# Antibody Fv designs against a glutaredoxin domain-containing protein

The binder covered a patch of strand and loop, bordered by helices, on a glutaredoxin domain-containing protein from Pentapetalae. This surface combined a lysine, glycine-containing loops and hydrophobic side chains, mostly leucine and methionine.

Target sequence: MCHCSYCIKESDEFCTYIVVDHQDLKMEKVTRLASEKGVVIFTKSSCCLCYAVNILFQEIGVSPVVHEIDQDPDGREMEKALMRLGCNAPVPAVFIGGKLMGSTNEIMSMHLSGSLTQLLKPYQTSLS

Starting Fv: VH: QVQLVQSGAEVKKPGASVKVSCKASGYTLYNQFINWVRQAPGQGLEWMGDINLNNDFIQYDKKFQGRVTMTRDTSISTAYMELSRLRSDDTAVYYCARGKDLSLLDQTFAVWGQGTTVTVSS VL: DIQMTQSPSFLSASVGDRVTITCRASQGIGNRLAWYQQKPEKAPKRLIYAASNLESGVPSRFSGSGSGTEFTLTISSLQPEDFATYYCQQGSPITSTFGQGTKLEIK

Folding the sequences together gives this model.
Amino acid sequence: MCHCSYCIKESDEFCTYIVVDHQDLKMEKVTRLASEKGVVIFTKSSCCLCYAVNILFQEIGVSPVVHEIDQDPDGREMEKALMRLGCNAPVPAVFIGGKLMGSTNEIMSMHLSGSLTQLLKPYQTSLS
Amino acid sequence: QVQLVQSGAEVKKPGASVKVSCKASGYTLYNQFINWVRQAPGQGLEWMGDINLNNDFIQYDKKFQGRVTMTRDTSISTAYMELSRLRSDDTAVYYCARGKDLSLLDQTFAVWGQGTTVTVSS
Amino acid sequence: DIQMTQSPSFLSASVGDRVTITCRASQGIGNRLAWYQQKPEKAPKRLIYAASNLESGVPSRFSGSGSGTEFTLTISSLQPEDFATYYCQQGSPITSTFGQGTKLEIK
């Protein structure tokens, strides 16, 4: 098992390390995919809520990049990676600009408050 | 050893702008977001917004929208915060901060810069 | 916006006391809550993340609890170095808000 460690300095003499296990969880793959294109959604093909969230983004004028993890050879490890990042469902997992926004409830809450539309302005498709 | 090192103290007149830098040293694999937080003398902490060091993600708290501009230079792992049309009540210590590398739903801040004092006076 | 209200704003206590600081969110935030300690002229130091997880190197007399809208920071036996200002913070991906602070003084 290969581990990567990163020091978060808490004092002049001490570090806190974050241990990253790239081999078991495919964490690097998930974060790389999430950081490409502006809006990325991880989904499963049987997920109705994933479809609803995708439709919401399209109504706002954004075309998300969708990764169906159940169609990926690494899908089980990617699911574990999403859960380690805090996605307990684990799908839909929504990333905007590489920042994990959450799942269905979080996205819907942001939409109802108007915050989602403001956040998405830079990513809206324009034919002007 | 992840560190955030900020530019030095600034003294400005009302109406001017200030640009504070925050250099991230040490390697971070996953969490690329630099947050800006200010603290007026004797007051609490105020989040201003954040920026990704490696892409075009930026967001501003609505209190500062229109006066704050956040930029980055990815080649030197540096974020910048510029606050325009300064007023005396913008006098504060300005911090940059970031969260843990692996917990992206934990958007609270494990690592802080040393702070940059900005004084706005005539 | 999610408002964070701390109570009390000011607390006077003696070494050895058990102290409790409360933070209330205006809407549910799950466990996306951190506690910070700040001493004069220093950057805040995170003590607790995700409501109840103790940061490495933080003494075990500090603990956090709560979920949803009500959260507490407890110091089980106050030490001289614990006199400081304490802040809670909610960590939404799109907004972050701090409580107004609790100044803990010796008396």

All structures and effects on binding were computed, and none was measured. Numbering is sequential along each chain and follows no antibody scheme. Each mutant was built on the current lead, initially the starting Fv, and compared with it.

1. Heavy-chain p.Gln59Phe was paired with light-chain p.Ser56Thr. The glutamine, in CDR-H2, had grazed target Lys99 and Leu119, and the serine, in CDR-L2, had just reached target Glu10. With these mutations, the binder ranked below the current lead in predicted binding. No reliable pose emerged, and such marginal contacts did not explain the loss.

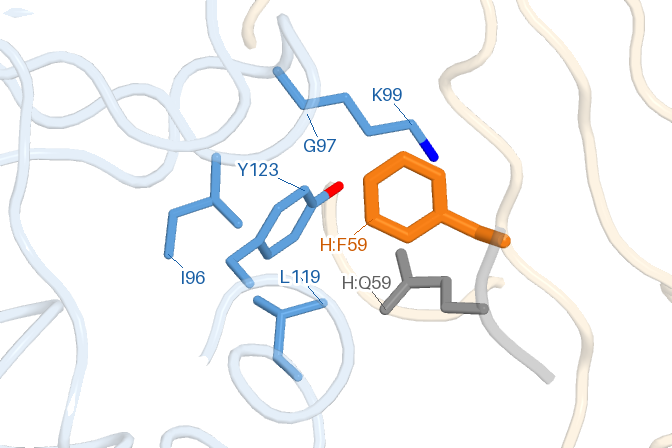
Heavy-chain p.Gln59Phe is shown near target Lys99 and Leu119, with the old side chain gray, the new one orange and target residues blue. The close-ups each come from a single predicted structure, whose polar contacts are dashed; only those that persist from model to model count as bonds in the text.

2. Heavy-chain p.Phe33Tyr and p.Leu102Pro came together. The CDR-H1 phenylalanine had rested against target Gly98 and Lys99, while the CDR-H3 leucine had brushed target Met27, Arg84 and Leu85. When binding was modelled, the pair hurt it. The new contacts were uncertain. Either an added hydroxyl at a packed site or a proline restricting the loop could have been responsible.

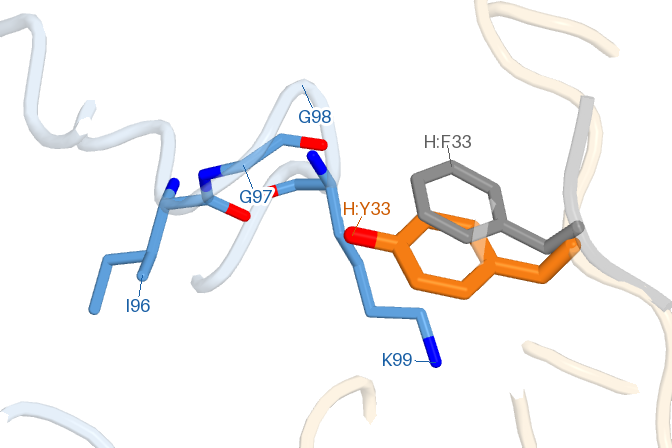
Heavy-chain p.Phe33Tyr is laid onto the earlier pose beside target Gly98 and Lys99.

3. Heavy-chain p.Phe57Val and p.Gln107Asp altered CDR-H2 and CDR-H3. The phenylalanine had spread across target Ile96, Gly97, Lys99, Met101 and Leu119, and the glutamine had leaned on the same lysine. The combination severely impaired predicted binding. The mutant could not be placed reliably. Valine was plausibly too small to cover the hydrophobic patch, although the aspartate may also have contributed.

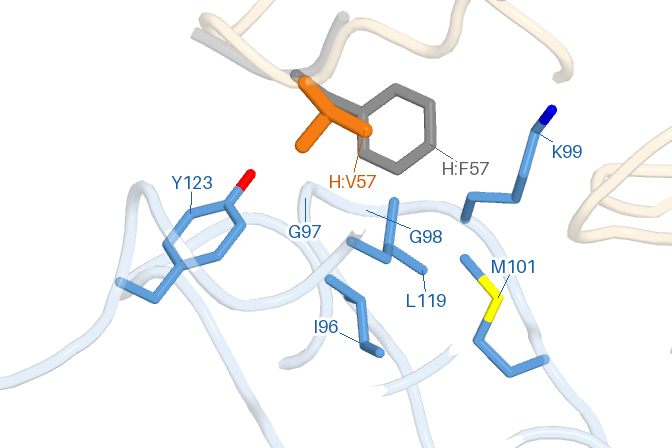
Heavy-chain p.Phe57Val is overlaid on the earlier pose among target Ile96, Lys99, Met101 and Leu119.

4. Heavy-chain p.Tyr27Gly and p.Phe33Asp both fell in CDR-H1. The tyrosine had made no lasting target contact, whereas the phenylalanine had covered target Gly98 and Lys99. This mutant's computed binding was far weaker than that of the current lead. Its pose was unresolved. Aspartate probably could not replace the ring's packing, even near a lysine, and glycine may have loosened the loop.

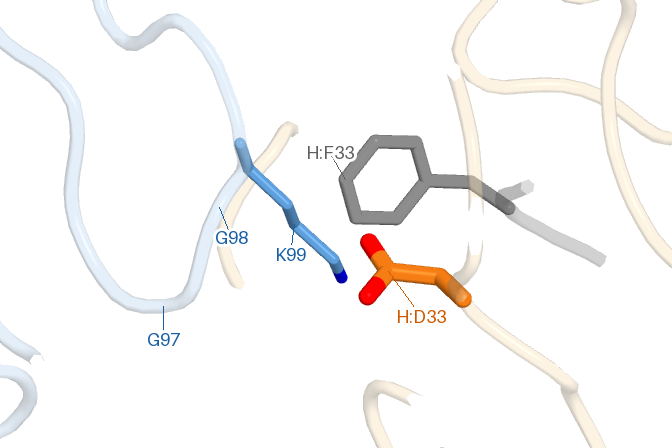
Heavy-chain p.Phe33Asp appears with target Gly97, Gly98 and Lys99.

5. Heavy-chain p.Asn52Tyr accompanied light-chain p.Pro93Tyr. The CDR-H2 asparagine had hydrogen-bonded to the backbone of target Gly97. The CDR-L3 proline had sat against target Lys99 and Met101, its own backbone hydrogen-bonding to the lysine. Against the current lead, the pair was predicted to give a poorer binder. No dependable complex was obtained, but either bulky ring might have crowded a close-fitting site.

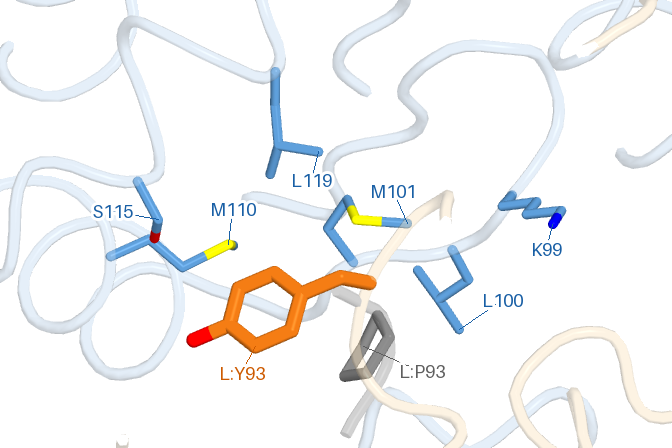
Light-chain p.Pro93Tyr is drawn with target Lys99, Met101 and Met110.

6. Heavy-chain p.Asp56Phe was combined with light-chain p.Pro93Val. The CDR-H2 aspartate had lightly touched target Tyr123, and the proline had engaged target Lys99 and Met101. With both mutations, the binder was expected to rank far below the current lead. Its placement was uncertain. Losing the proline's rigid shape or the aspartate's charge may have mattered, but the effects could not be separated here.

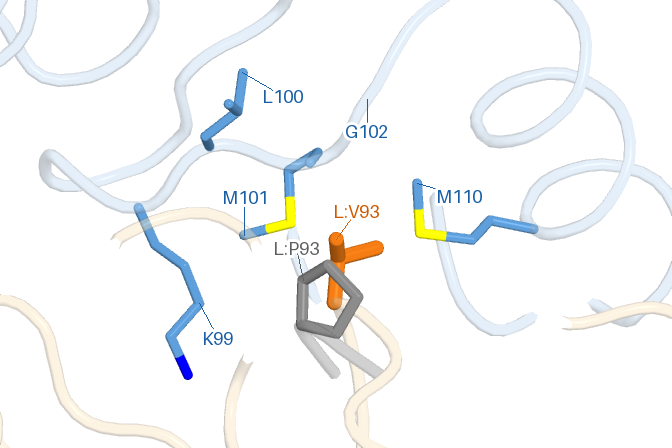
Light-chain p.Pro93Val is shown with target Lys99, Leu100 and Met101.

7. Heavy-chain p.Tyr30Leu, p.Asn52Val and p.Leu105Gln spanned that chain's CDRs. The tyrosine had lain against target Met27, Glu28 and Thr31, the asparagine had bonded to the target Gly97 backbone, and the leucine had met target Gly86 and Leu100. Evaluated together, the mutations greatly hurt predicted binding. With no trustworthy pose, the loss could not be traced to any one of them.

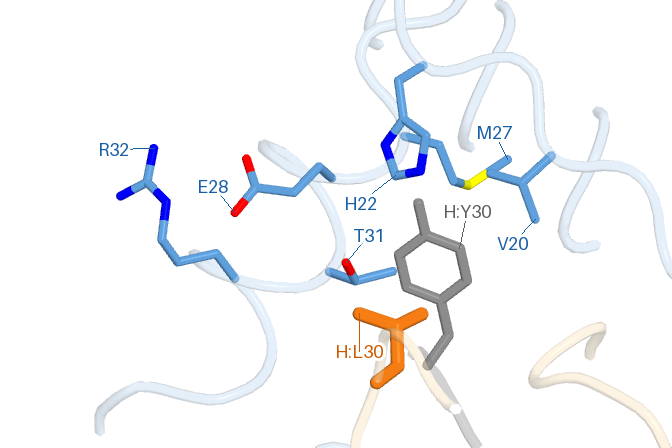
Heavy-chain p.Tyr30Leu is superimposed on the earlier pose near target Met27, Glu28 and Thr31.

8. Heavy-chain p.Asp101Gly removed a CDR-H3 side chain that had no persistent target contact. The mutation improved predicted binding, and this mutant became the current lead. The glycine made no stable contact either, but the pose shifted. Heavy-chain Leu102 now met target Thr31, and heavy-chain Ser103 touched target Leu85 and hydrogen-bonded to its backbone. Heavy-chain Leu105 left target Gly86 and Leu100. The benefit was probably indirect, with glycine's flexibility or the loss of charge letting the loop settle differently.

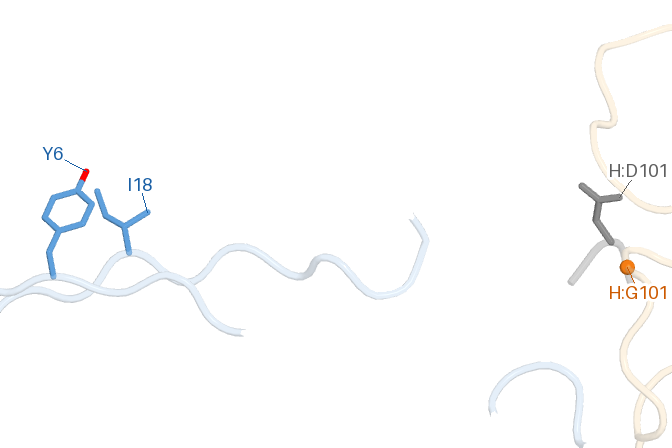
Heavy-chain p.Asp101Gly appears with target Tyr6 and Ile18.

9. Heavy-chain p.Phe33Tyr was tried alone, changing the ring that lay against target Gly98 and Lys99. The mutant's modelled binding was far weaker than that of the current lead. No pose could be assigned with confidence. Since only a hydroxyl had been added, the site seemed intolerant of extra polarity or length, consistent with the earlier mutants bearing tyrosine or aspartate there.

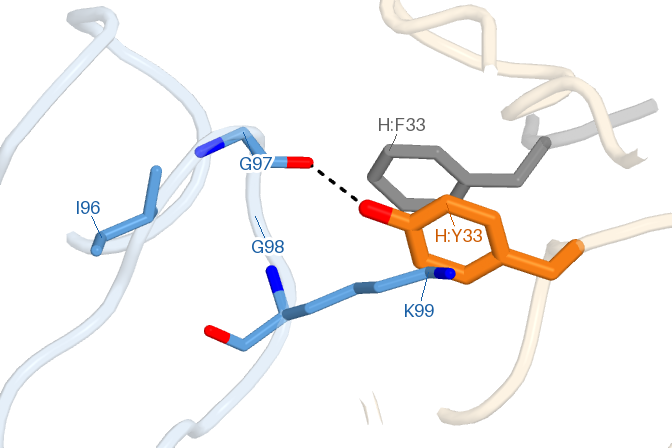
Heavy-chain p.Phe33Tyr is drawn beside target Ile96 through Lys99.

10. Heavy-chain p.Tyr30Leu was joined by heavy-chain p.Asn52Asp. The tyrosine had contacted target Met27 and Thr31, and the asparagine had kept its bond to the target Gly97 backbone. Relative to the current lead, the pair was predicted to leave a much poorer binder. The geometry remained unclear. Aspartate may have been unable to replace the amide as a hydrogen-bond donor, or the lost aromatic packing may have been costly.

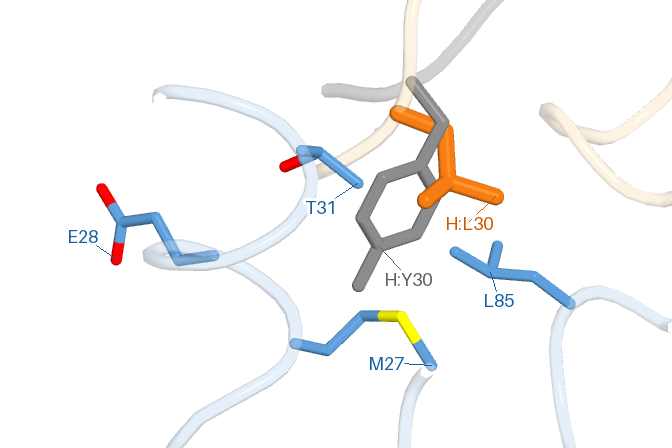
Heavy-chain p.Tyr30Leu is shown with target Met27, Glu28, Thr31 and Leu85.

11. Heavy-chain p.Asp56Phe, on its own, replaced the aspartate that skimmed target Tyr123. With this mutation, the binder ranked far below the current lead in computed binding. There was no credible pose, and the faint original contact did not account for so large a drop. The aspartate may have supported the CDR-H2 turn, which would also fit mutant 6.

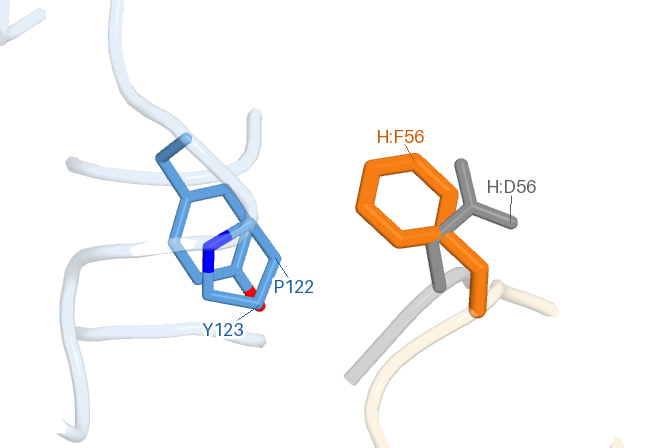
Heavy-chain p.Asp56Phe appears beside target Pro122 and Tyr123.

12. Heavy-chain p.Phe57Tyr and p.Gly99Ser came with light-chain p.Asn31Lys. The phenylalanine had covered target Ile96, Gly97, Lys99, Met101 and Leu119, while neither the CDR-H3 glycine nor the CDR-L1 asparagine had consistently touched the target. On evaluation, the set helped predicted binding, and the mutant became the current lead. The tyrosine kept the old packing except against target Met101, and hydrogen-bonded to target Lys99 and, through its own backbone, to target Tyr123. The other new residues formed no lasting contacts. Elsewhere, heavy-chain Asn31 met target Gly98, and heavy-chain Gly101 formed a backbone-to-backbone hydrogen bond with target Leu100, while heavy-chain Ser103 lost its bond to target Leu85. A closer fit along the strand may have helped, but no single mutation could be credited.

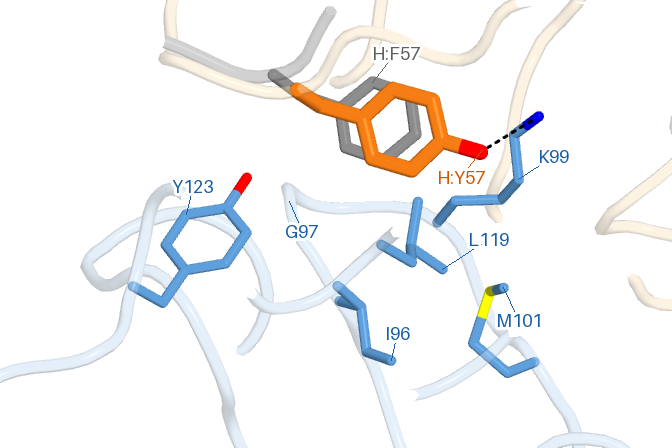
Heavy-chain p.Phe57Tyr is drawn among target Ile96, Lys99, Leu119 and Tyr123.

13. Heavy-chain p.Asn52Gly was paired with the reversion p.Tyr57Phe on the same chain. The asparagine had bonded to the target Gly97 backbone, and the tyrosine had engaged target Ile96, Gly97, Lys99, Leu119 and Tyr123. Against the current lead, the pair was predicted to make a better binder, and both mutations were kept. The glycine had no regular contact. The phenylalanine gave up target Gly97 and the hydrogen bond to target Lys99, but retained the other packing and its backbone bond to target Tyr123. Heavy-chain Leu102 gained contact with target Leu85. Better seating may have outweighed the lost hydrogen bonds, though neither mutation was tested alone.

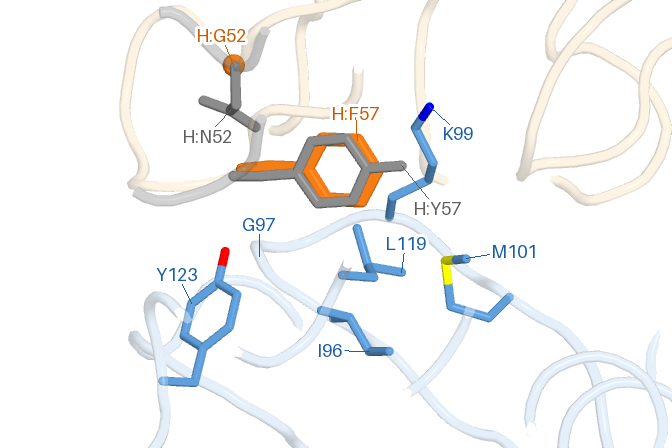
Heavy-chain p.Tyr57Phe and p.Asn52Gly are shown with target Ile96, Gly97, Lys99, Leu119 and Tyr123.

14. Heavy-chain p.Gly52Asn and p.Gly101Asp restored starting residues. The first glycine had lacked a stable contact, and the second had paired its backbone with that of target Leu100. This mutant's predicted binding was far weaker than that of the current lead. The asparagine regained its bond to target Gly97, but the aspartate made no lasting contact. Heavy-chain Phe57 recovered packing against target Gly97 while losing its bond to target Tyr123. Heavy-chain Asp56 also left that tyrosine, and heavy-chain Leu102 left target Leu85. The restored side chains probably hindered the loops' fit, and mutant 8 suggested that the aspartate was at least partly responsible.

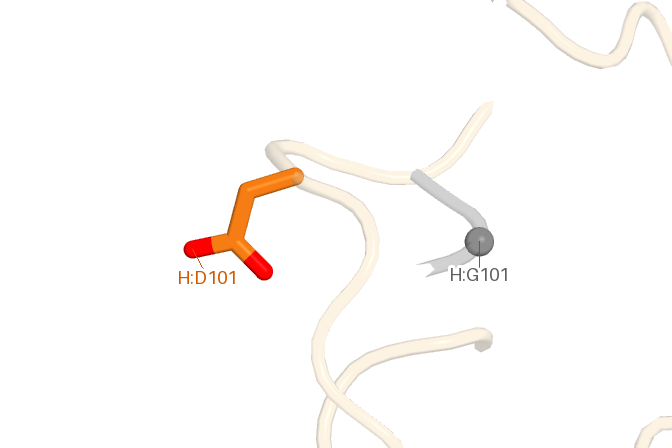
Heavy-chain p.Gly101Asp is shown with the old binder laid onto the new pose and no target residue close enough to draw.

Mutant 13 was the best design overall, with a confidently modelled interface and far better predicted binding than the start. It carried heavy-chain p.Asn52Gly, p.Gly99Ser and p.Asp101Gly, plus light-chain p.Asn31Lys.

Final Fv: VH: QVQLVQSGAEVKKPGASVKVSCKASGYTLYNQFINWVRQAPGQGLEWMGDIGLNNDFIQYDKKFQGRVTMTRDTSISTAYMELSRLRSDDTAVYYCARSKGLSLLDQTFAVWGQGTTVTVSS VL: DIQMTQSPSFLSASVGDRVTITCRASQGIGKRLAWYQQKPEKAPKRLIYAASNLESGVPSRFSGSGSGTEFTLTISSLQPEDFATYYCQQGSPITSTFGQGTKLEIK

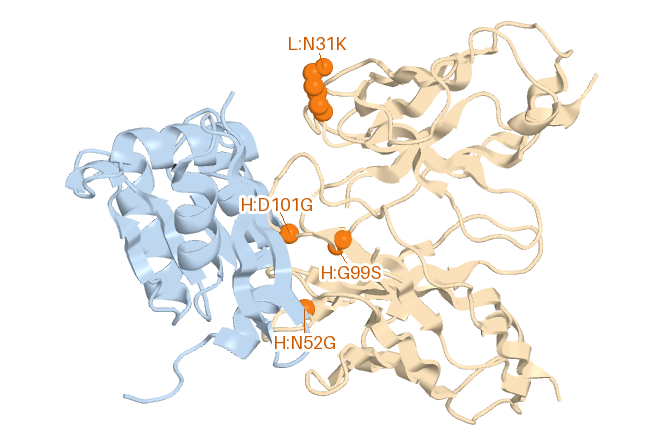
The final complex is shown with the target pale blue, the binder pale orange and side chains differing from the start as orange spheres.

The predictions favored a binder that surrounded target Lys99. Acidic heavy-chain Asp50 supplied a salt bridge, while heavy-chain Phe33, Phe57 and Gln107 and light-chain Pro93 enclosed the lysine. Heavy-chain position 33 preferred phenylalanine, and position 57 suited an aromatic ring over target Ile96 and Leu119. Aliphatic side chains covered the flanks, with heavy-chain Leu102 on target Thr31 and Leu85, heavy-chain Leu104 on target Leu100, and light-chain Ile94 on target Met101 and Met110.

The favored interface also used the target's exposed backbone. The amides of heavy-chain Asn55, Asn31 and Gln107 bonded to target Gly97, Gly98 and Leu100, respectively, and the backbones of heavy-chain Gly101 and Leu104 paired with target Leu100 and Leu85. Many of these positions were never varied, so their roles rested on the modelled structure. Glycine was favored at heavy-chain position 101 and, together with Phe57, at position 52.

The clearest things to avoid were heavy-chain tyrosine at 33, phenylalanine at 56 and aspartate at 101. Shrinking heavy-chain Phe57 or replacing light-chain Pro93 also looked unfavorable in the predictions, although both were tried only alongside other mutations.